Changes to an antibody Fv against a Nitrosomonas protein

The target is a hemolysin-type calcium-binding protein from Nitrosomonas, possibly one domain of it: MDTLIDHDSAPGNVDAVRFLPGISADQIWFQRAGNNLEASVIGTLDKVVIDDWYLGSVNHIERFKTSDGLTLRDWQVDDLVNAMADFALPDLGETMLPPDYASILSATIASHWG
The starting binder is an antibody Fv with a heavy chain (HC) and a light chain (LC), each numbered sequentially: VH: QVQLQESGPGLVKPSETLSLTCTVSGGSIISDDHRLGWIRQPPGKGLEWIGSIYGNGSTKYNPSLKSRVTISVDTSKNQFSLKMNSMTAADTAVYYCARMPLYRPKGSSPNPEDTEDYWGQGTLVTVSS VL: QSALTQPPSVSGAPGQRVAISCTGSSANLSAGVPVHWYQQLPRTAPKLLIYGNSYRPSGVPDRFSGSQSGTSASLVITGLQPEDEADYFCQSKDLTLFAMVFGTGTKVTVL

A model of the two together, with the target as the first chain:
């Protein structure tokens, strides 16, 4: 697991998934698995599973964060899931988006992570 | 080996709901390497994508149709279905179900099965009063 | 236009070369979105002919080839045969609408 999860439901705190240094937004792959959301690091077996994401917003992690300071909000996730659903997951060891994937996905990724 | 077949009514009255079912044989409808879709073709015209459902449960719909379309899967019957509300004469078309491959990177060497598509024979749906 | 544009028809004698263009927009072909090609024989369902710009699925003869450059993609048939008489559709994705889009279709006639 290449992630550190700081999960706190106390008032004033924000649930987040934080990716380790060296993981950029265009390496994070989102897919639906049944009722769950999966966030994967492409080219690896590392992923975070958020149970029951699709059963209601109460089950959402509110933010995904990269170490270089980008944030993706929970309401933005479905756009990435939908954009990536047409594509096969990059093969193990392919840790960068293939160039033809990037030509399609990079604008959507960049516009959602802020 | 994999075969798809549409079933449902050939005639629908205006404002009614179309319900079509696609039965898949010779393979499972659940696959991370393919997508299931509905495509239609008005007589003498081109193809229009209606929507897709993926093995992971995600759906994606043509934005011009999204408000009146639902695609669902019944894995126990190896079937997926199309419901389309509020039919009009403009919806008269041949309706195809299909299993289509996902996109893969340029220069990859995909398994031959990952590049195959399978289509039903199509069913004409006429919307007439 | 939201659809991919193709010529309505092309024709050639047996053994000749024909090319079918597919022209898109900034939201699809200009963005480098892969193009697929489908062959639709008379009174049949479409069948995938070219995947991902240039890959031929199993069973597709090597006389079919595809390419993509800029806002345009091309399907080329060399050694044209009578069984190639069909409608051909390009297909891509519109990144503004997140929608699968088909081309307008090209009828290939073998003279």
């Amino acid at each position: 697991m290449d992630t550190l999860i700081d999960h706190d439901s106390a008032p004033g705190n924000v649930d987040a998934v934080r990716f380790l240094p060296g993981i950029s937004a265009d390496q994070i792959w989102f897919q639906r698995a049944g009722n769950n959301l999966e966030a994967s690091v492409i080219g690896t077996l590392d992923k975070v599973v958020i149970d029951d994401w699709y059963l209601g917003s109460v089950n959402h992690i509110e933010r995904f964060k990269t170490s270089d300071g980008l944030t993706l909000r929970d309401w933005q996730v479905d756009d990435l899931v939908n954009a990536m659903a047409d594509f096969a997951l990059p093969d193990l060891g392919e840790t960068m988006l293939p160039p033809d994937y990037a030509s399609i996905l990079s604008a959507t990724i960049a516009s959602h992570w802020g | 080996q994999v075969q798809l077949q549409e079933s449902g009514p050939g005639l629908v009255k205006p404002s009614e709901t179309l319900s079509l079912t696609c039965t898949v044989s010779g393979g499972s409808i659940i696959s991370d390497d393919h997508r299931l879709g509905w495509i239609r073709q008005p007589p003498g015209k081109g193809l229009e994508w209606i929507g897709s459902i993926y093995g992971n449960g995600s759906t994606k719909y043509n934005p011009s149709l999204k408000s009146r379309v639902t695609i669902s899967v019944d894995t126990s019957k190896n079937q997926f279905s199309l419901k389309m509300n509020s039919m009009t004469a403009a919806d008269t078309a041949v309706y195809y179900c299909a299993r289509m491959p996902l996109y893969r990177p340029k220069g990859s060497s995909p398994n031959p099965e990952d590049t195959e598509d399978y289509w039903g024979q199509g069913t004409l749906v006429t919307v007439s009063s | 236009q939201s659809a991919l544009t193709q010529p309505p028809s092309v024709s050639g004698a047996p053994g000749q070369r024909v090319a079918i263009s597919c022209t898109g927009s900034s939201a699809n072909l200009s963005a480098g979105v892969p193009v697929h090609w489908y062959q639709q024989l008379p009174r049949t369902a479409p069948k995938l002919l070219i995947y991902g710009n240039s890959y031929r699925p199993s069973g597709v003869p090597d006389r079919f080839s595809g390419s993509q450059s800029g806002t345009s993609a091309s399907l080329v048939i060399t050694g044209l045969q009578p069984e190639d008489e069909a409608d051909y559709f390009c297909q891509s994705k519109d990144l503004t609408l997140f929608a699968m889009v088909f081309g307008t279709g090209t009828k290939v006639t073998v003279l």
No one has measured binding for anything described here; the structures and the effects of every change are computed.

1. What happens if LC G32, in CDR-L1, becomes a lysine, G32K? The change is favored by the calculation, and it becomes the current lead. The starting binder has no reliable modelled placement on the target, so there are no old contacts to compare. In the new model, K32 lies lightly against target I104, A107 and T108. Glycine has no side chain to offer, so the likely benefit is simply reach, though contacts this slight cannot account for much with certainty.

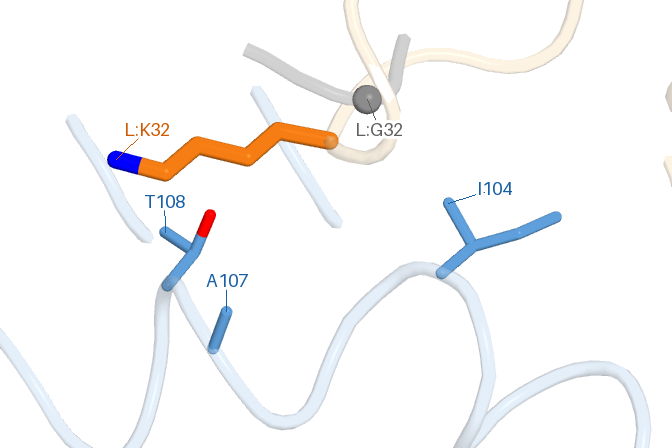
LC G32K close-up, with the old side chain in gray, the new one in orange and target residues I104, A107 and T108 in blue; the old binder is laid onto the new pose. Throughout, dashed lines are the polar contacts of just the one model drawn; some don't hold up in repeat predictions, and the text doesn't count them.

2. Now take HC R35, in CDR-H1, and make it R35K. Does swapping one positive charge for another matter? By the calculation it matters a great deal: there is a large predicted gain in affinity, and K35 is carried forward. Yet arginine and lysine both form a salt bridge with target D86. What differs is nearby, where HC Y54 now packs against D86 too. Perhaps the slimmer lysine leaves more room for that neighbor, but the contacts don't fully explain so large an effect.

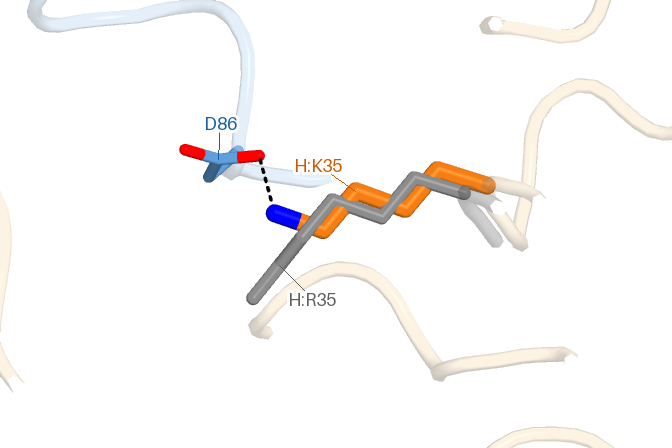
HC R35K close-up, with target residue D86.

3. HC S108 sits in the long CDR-H3 loop. What does S108G do, taking away its small polar side chain? Predicted affinity is about level with the current lead, which stays in place. Serine only brushes target D91, and glycine does the same. Elsewhere, HC N56 comes to pack on target R32, with no clear benefit. A side chain that does so little probably has little to lose.

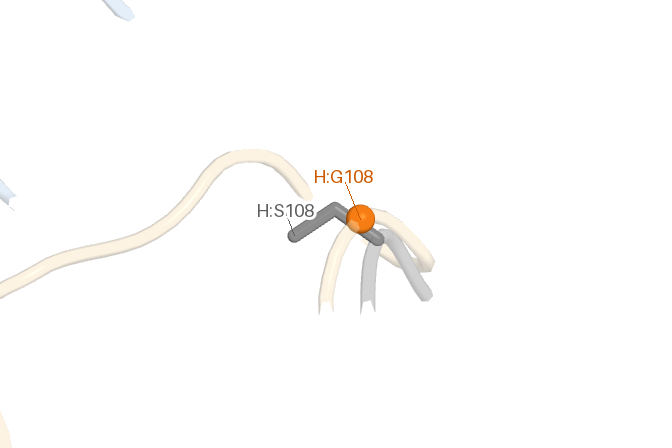
HC S108G close-up, where no target residue is close enough to be drawn.

4. What if three positions change together: HC Y54H in CDR-H2, HC Y103I in CDR-H3 and LC K32A in CDR-L1? The trio is predicted to weaken binding, and the lead is kept. Y54 packs on target A85 and D86 and hydrogen-bonds to D86; H54 keeps only A85. Y103 packs on F87, Y101 and I104; I103 keeps F87 alone, although the loop's backbone hydrogen bonds to D86, A88 and Y101 survive. A32 loses K32's light touch on A107, while LC P34 gains packing on D86. Lost aromatic and polar contacts plausibly contribute, but this round cannot say which change costs most.

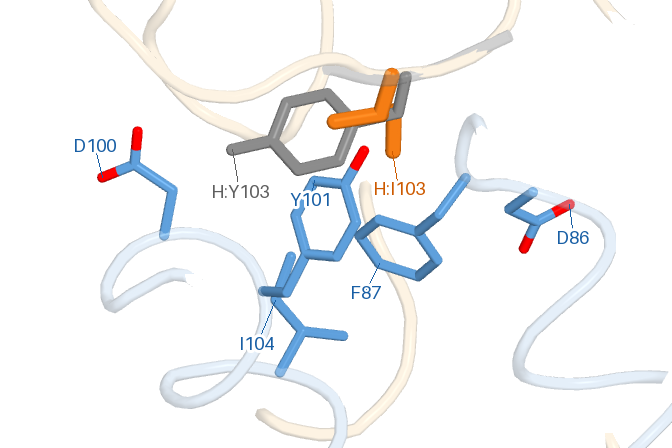
HC Y103I close-up, one of the three changes, with target residues D86, F87, D100, Y101 and I104.

5. Next door to S108 is HC S109, also in CDR-H3. Does a long, charged side chain help there, as S109R? It is disfavored by the calculation, so S109 stays. Neither serine nor arginine holds a steady contact with the target. The differences lie elsewhere: HC N56 packs on R32 and HC K106 on D100, but LC Y55 loses its hydrogen bond to D100. That loss may matter more than the two gains, though the contacts alone don't settle it.

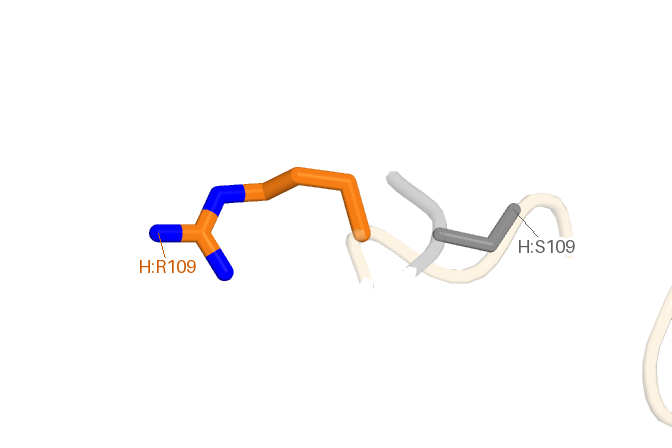
HC S109R close-up, where no target residue is close enough to be drawn.

6. Return to HC Y54 in CDR-H2, this time changed alone. What does Y54D do? It is predicted to bind far more weakly, and the current lead is unchanged. Tyrosine packs on target A85 and D86 and hydrogen-bonds to D86; aspartate keeps no steady contact at all. The likely reason is charge: a negative side chain is being offered to a negative one, and the aromatic ring is gone as well.

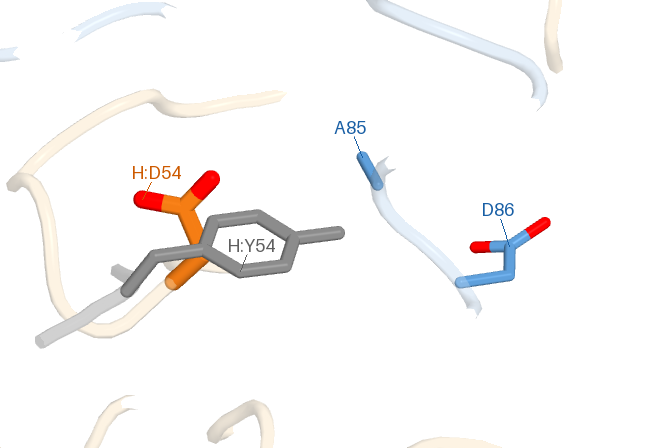
HC Y54D close-up, with target residues A85 and D86.

7. HC S58 is also in CDR-H2. Is there anything to gain from a greasy side chain, S58L? Almost nothing, it seems: the predicted affinity hardly moves, and serine is retained. Both side chains pack on target R32. With leucine, HC N56 also packs on R32 and LC K32 packs more firmly on A107, yet these additions bring no clear gain. Perhaps the serine already does most of what this spot asks in this setting.

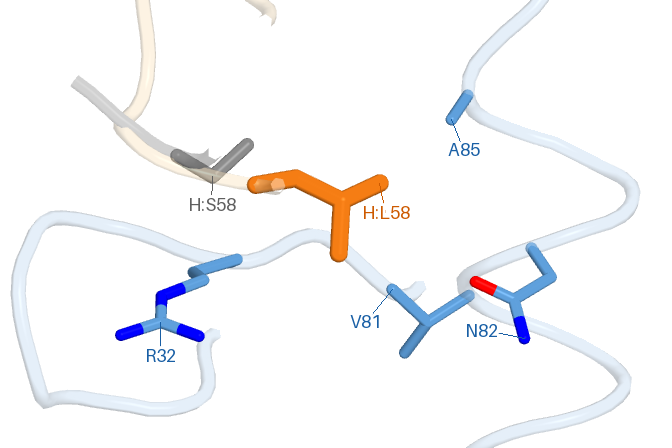
HC S58L close-up, with target residues R32, V81, N82 and A85.

8. How particular can a hydrophobic contact be? Consider HC L102 in CDR-H3, changed to its isomer in L102I. The calculation strongly disfavors it, and L102 remains. Leucine packs on target D86, F87 and A88; with isoleucine, the model no longer settles on a reliable placement. The two side chains have the same atoms and differ only in where they branch, so shape, rather than greasiness, is the likely issue.

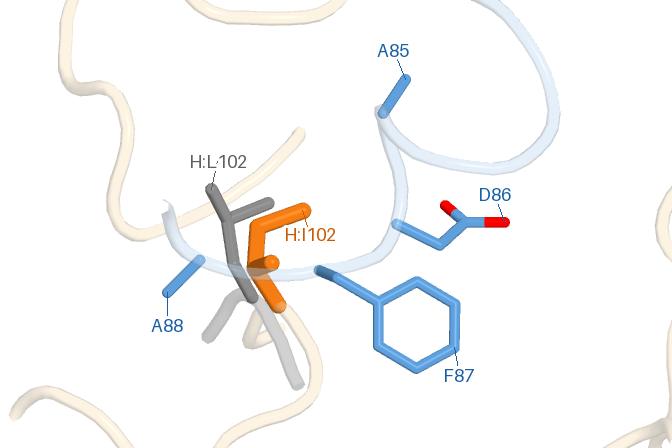
HC L102I close-up, with target residues A85, D86, F87 and A88.

9. And if the same leucine becomes charged, as HC L102D? A large predicted loss follows, and the lead stands. The packing on D86, F87 and A88 has no trustworthy replacement, because the placement of the whole binder becomes uncertain. Aspartate is shorter and polar, and it would bring a negative charge towards target D86, so it is probably a poor substitute on both counts.

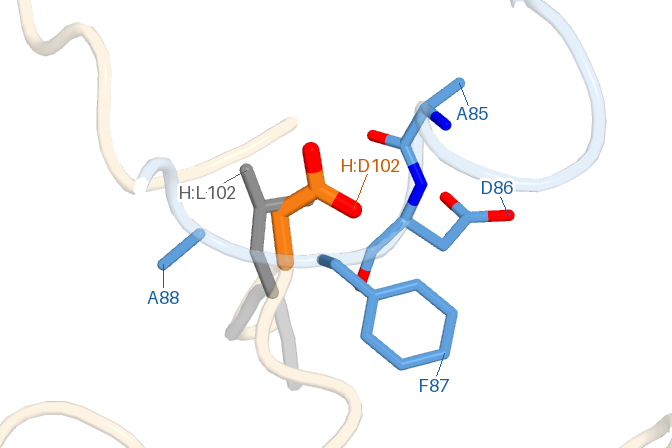
HC L102D close-up, the variant laid onto the earlier design's pose, with target residues A85, D86, F87 and A88.

10. What is a single hydroxyl worth? LC Y55F, in CDR-L2, removes just that and keeps the ring. Predicted affinity is lower, so Y55 stays. Tyrosine both packs on target D100 and hydrogen-bonds to it; phenylalanine holds neither contact steadily. The inference is that the hydroxyl helps keep the ring in place beside this acidic residue.

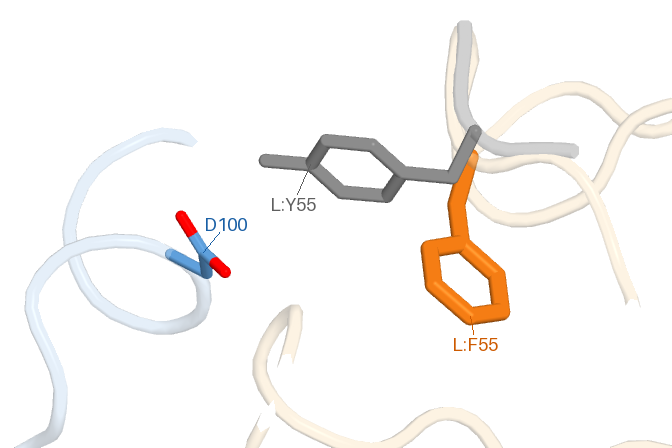
LC Y55F close-up, with target residue D100.

11. HC D114 lies towards the end of CDR-H3, with no steady contact to the target. Can reversing its charge, D114K, do anything? It is predicted to strengthen binding, and K114 joins the current lead. Lysine makes no steady contact either, so the contacts don't explain the result. One possibility is charge acting at a distance, since the target's D86 and D100 both lie in the modelled interface, but that remains a guess.

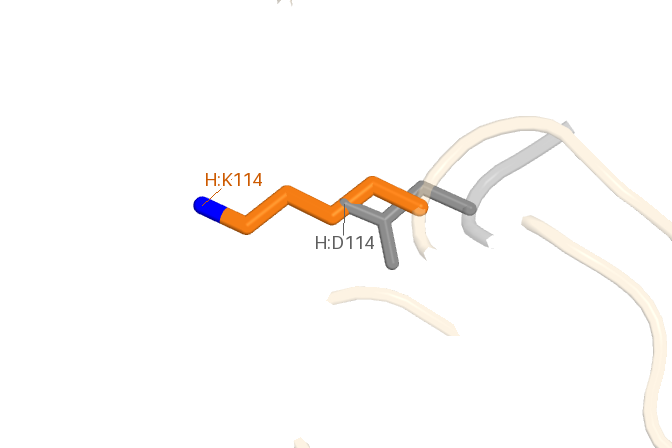
HC D114K close-up, where no target residue is close enough to be drawn.

12. With K114 in place, does HC S58L fare any differently from before? Again the calculation sees no real difference, and S58 is kept. This time serine only grazes target R32, while leucine packs on it properly. Against that, HC P105 loses its packing on D100. A modest gain and a modest loss may roughly cancel.

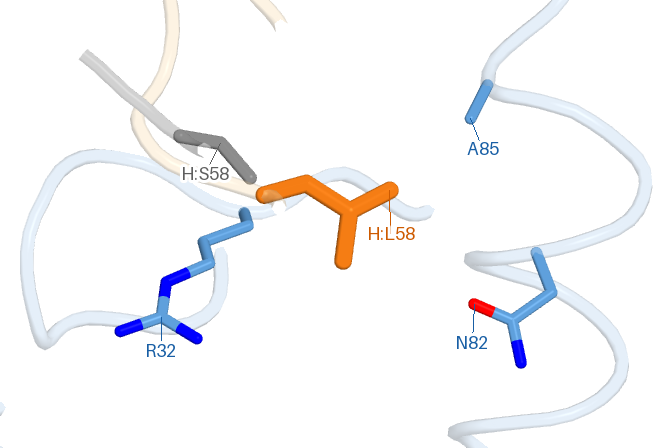
HC S58L close-up in the K114 background, with target residues R32, N82 and A85.

13. Suppose HC S58L comes with company: HC P110N in CDR-H3 and LC P34F in CDR-L1. Together they are predicted to bind more tightly, and all three are carried forward. L58 packs on target R32 and V81. F34 keeps P34's packing on F87 and I104 and adds D100, as a larger aromatic side chain plausibly might. Residue 110 has no steady contact before or after. HC K60 now packs on N82, hydrogen-bonds to its backbone and forms a salt bridge with D86. There are losses too: Y103 leaves I104, R104 gives up a salt bridge with D91, and P105 leaves D100. S58L alone was neutral twice, so the gain probably needs at least one of its partners, but which one is not isolated.

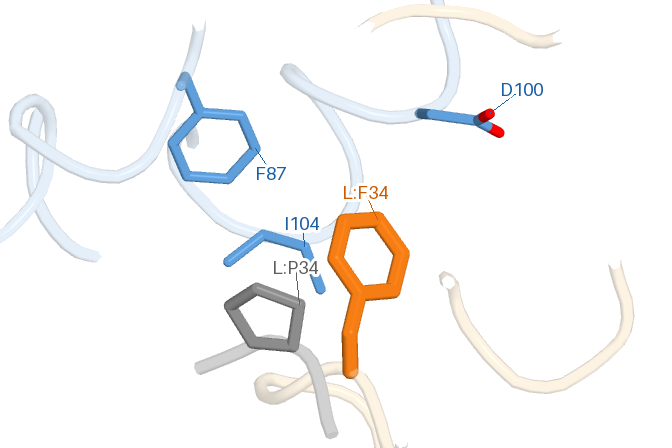
LC P34F close-up, one of the three changes, with target residues F87, D100 and I104.

14. If bigger is acceptable at LC 34, is it also acceptable at HC 102? L102F puts an aromatic ring there. It is predicted to bind much more weakly, and leucine stays. The binder shifts on the target: F102 packs on A85 instead of D86, F87 and A88, and HC K60 loses both its salt bridge with D86 and its hydrogen bond to the backbone of N82. The ring is probably too bulky for the space leucine fills.

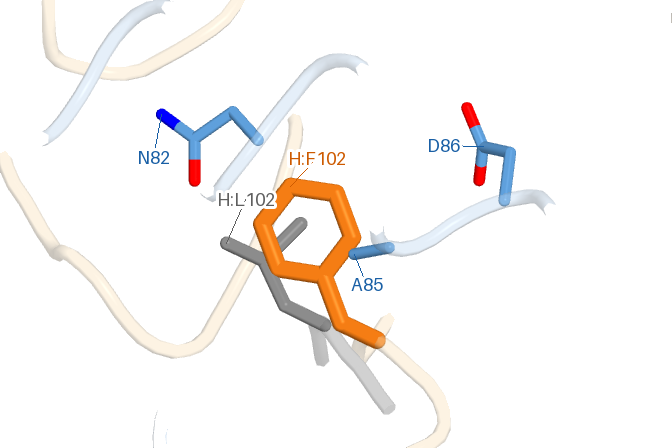
HC L102F close-up, the old binder laid onto the new pose, with target residues N82, A85 and D86.

15. What does HC Y103, in CDR-H3, contribute, and can proline replace it in Y103P? The calculation disfavors this heavily, and the lead is unchanged. Y103 packs on target F87, D100 and Y101 and hydrogen-bonds to D100, while its backbone bonds to D86, A88 and Y101. With P103 there is no dependable placement left. Proline lacks the aromatic ring and hydroxyl and stiffens the backbone, which probably suits this position badly.

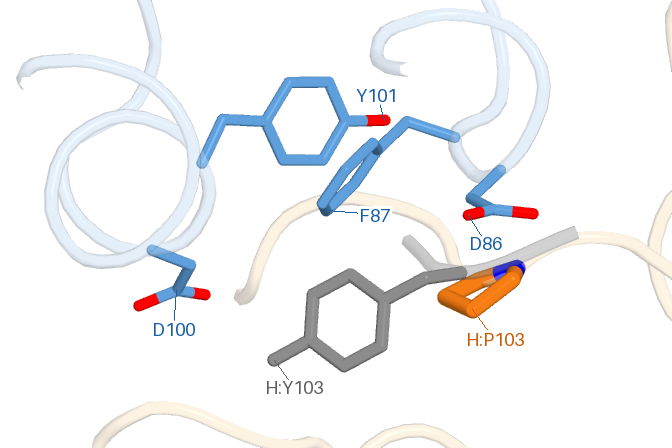
HC Y103P close-up, with target residues D86, F87, D100 and Y101.

16. Might a positive charge do better beside D100, as HC Y103K? No: the predicted loss is large, and Y103 stays. The same web of contacts is at stake, and again the model finds no settled placement. Lysine could in principle attract D100, but it has no ring to pack on F87 and Y101, and charge alone apparently doesn't make up for that.

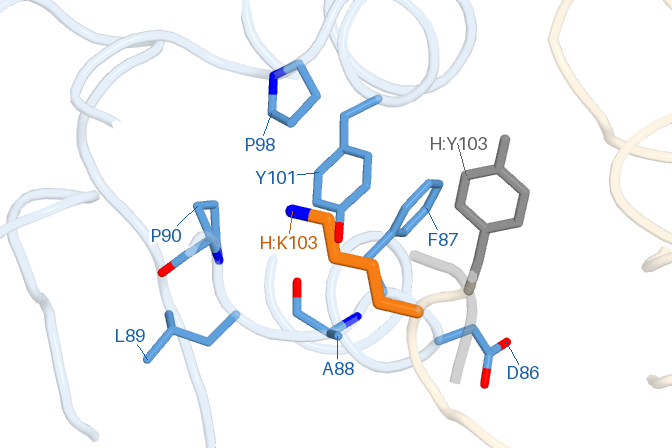
HC Y103K close-up, the variant laid onto the earlier design's pose, with target residues D86, F87, A88, L89, P90, P98 and Y101.

The best design overall is the one from round 13, with predicted affinity far higher than the starting binder's. It carries HC R35K, S58L, P110N and D114K, and LC G32K and P34F: VH: QVQLQESGPGLVKPSETLSLTCTVSGGSIISDDHKLGWIRQPPGKGLEWIGSIYGNGLTKYNPSLKSRVTISVDTSKNQFSLKMNSMTAADTAVYYCARMPLYRPKGSSNNPEKTEDYWGQGTLVTVSS VL: QSALTQPPSVSGAPGQRVAISCTGSSANLSAKVFVHWYQQLPRTAPKLLIYGNSYRPSGVPDRFSGSQSGTSASLVITGLQPEDEADYFCQSKDLTLFAMVFGTGTKVTVL

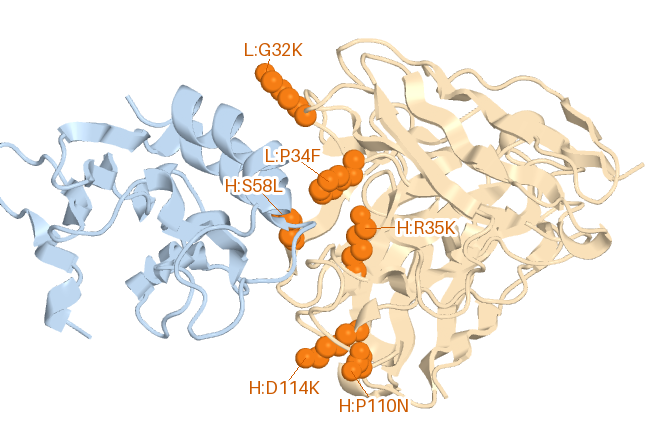
The whole final complex, with the target in pale blue, the binder in pale orange and the side chains that differ from the start as orange spheres.

So what does this target want from a binder? The predictions favor a CDR-H3 anchored by HC L102 and Y103. Position 102 wants leucine itself, since isoleucine, phenylalanine and aspartate all fare far worse. Position 103 wants tyrosine's ring and hydroxyl; proline and lysine fail badly there, and isoleucine was tried only in company. Around target D86, the predictions favor positive or hydrogen-bonding side chains: HC K35, HC Y54 and, in the final model, HC K60 and LC K93. Aspartate at HC 54 is the clearest thing to avoid. Beside D100, LC Y55 should keep its hydroxyl. A lysine at LC 32 helps, though its contacts are light, and a large aromatic at LC 34 looks promising but unproven on its own. Leucine at HC 58 is tolerated rather than needed. Away from the contacts, lysine at HC 114 is favored and arginine at HC 109 is not, so positive charge is no universal remedy.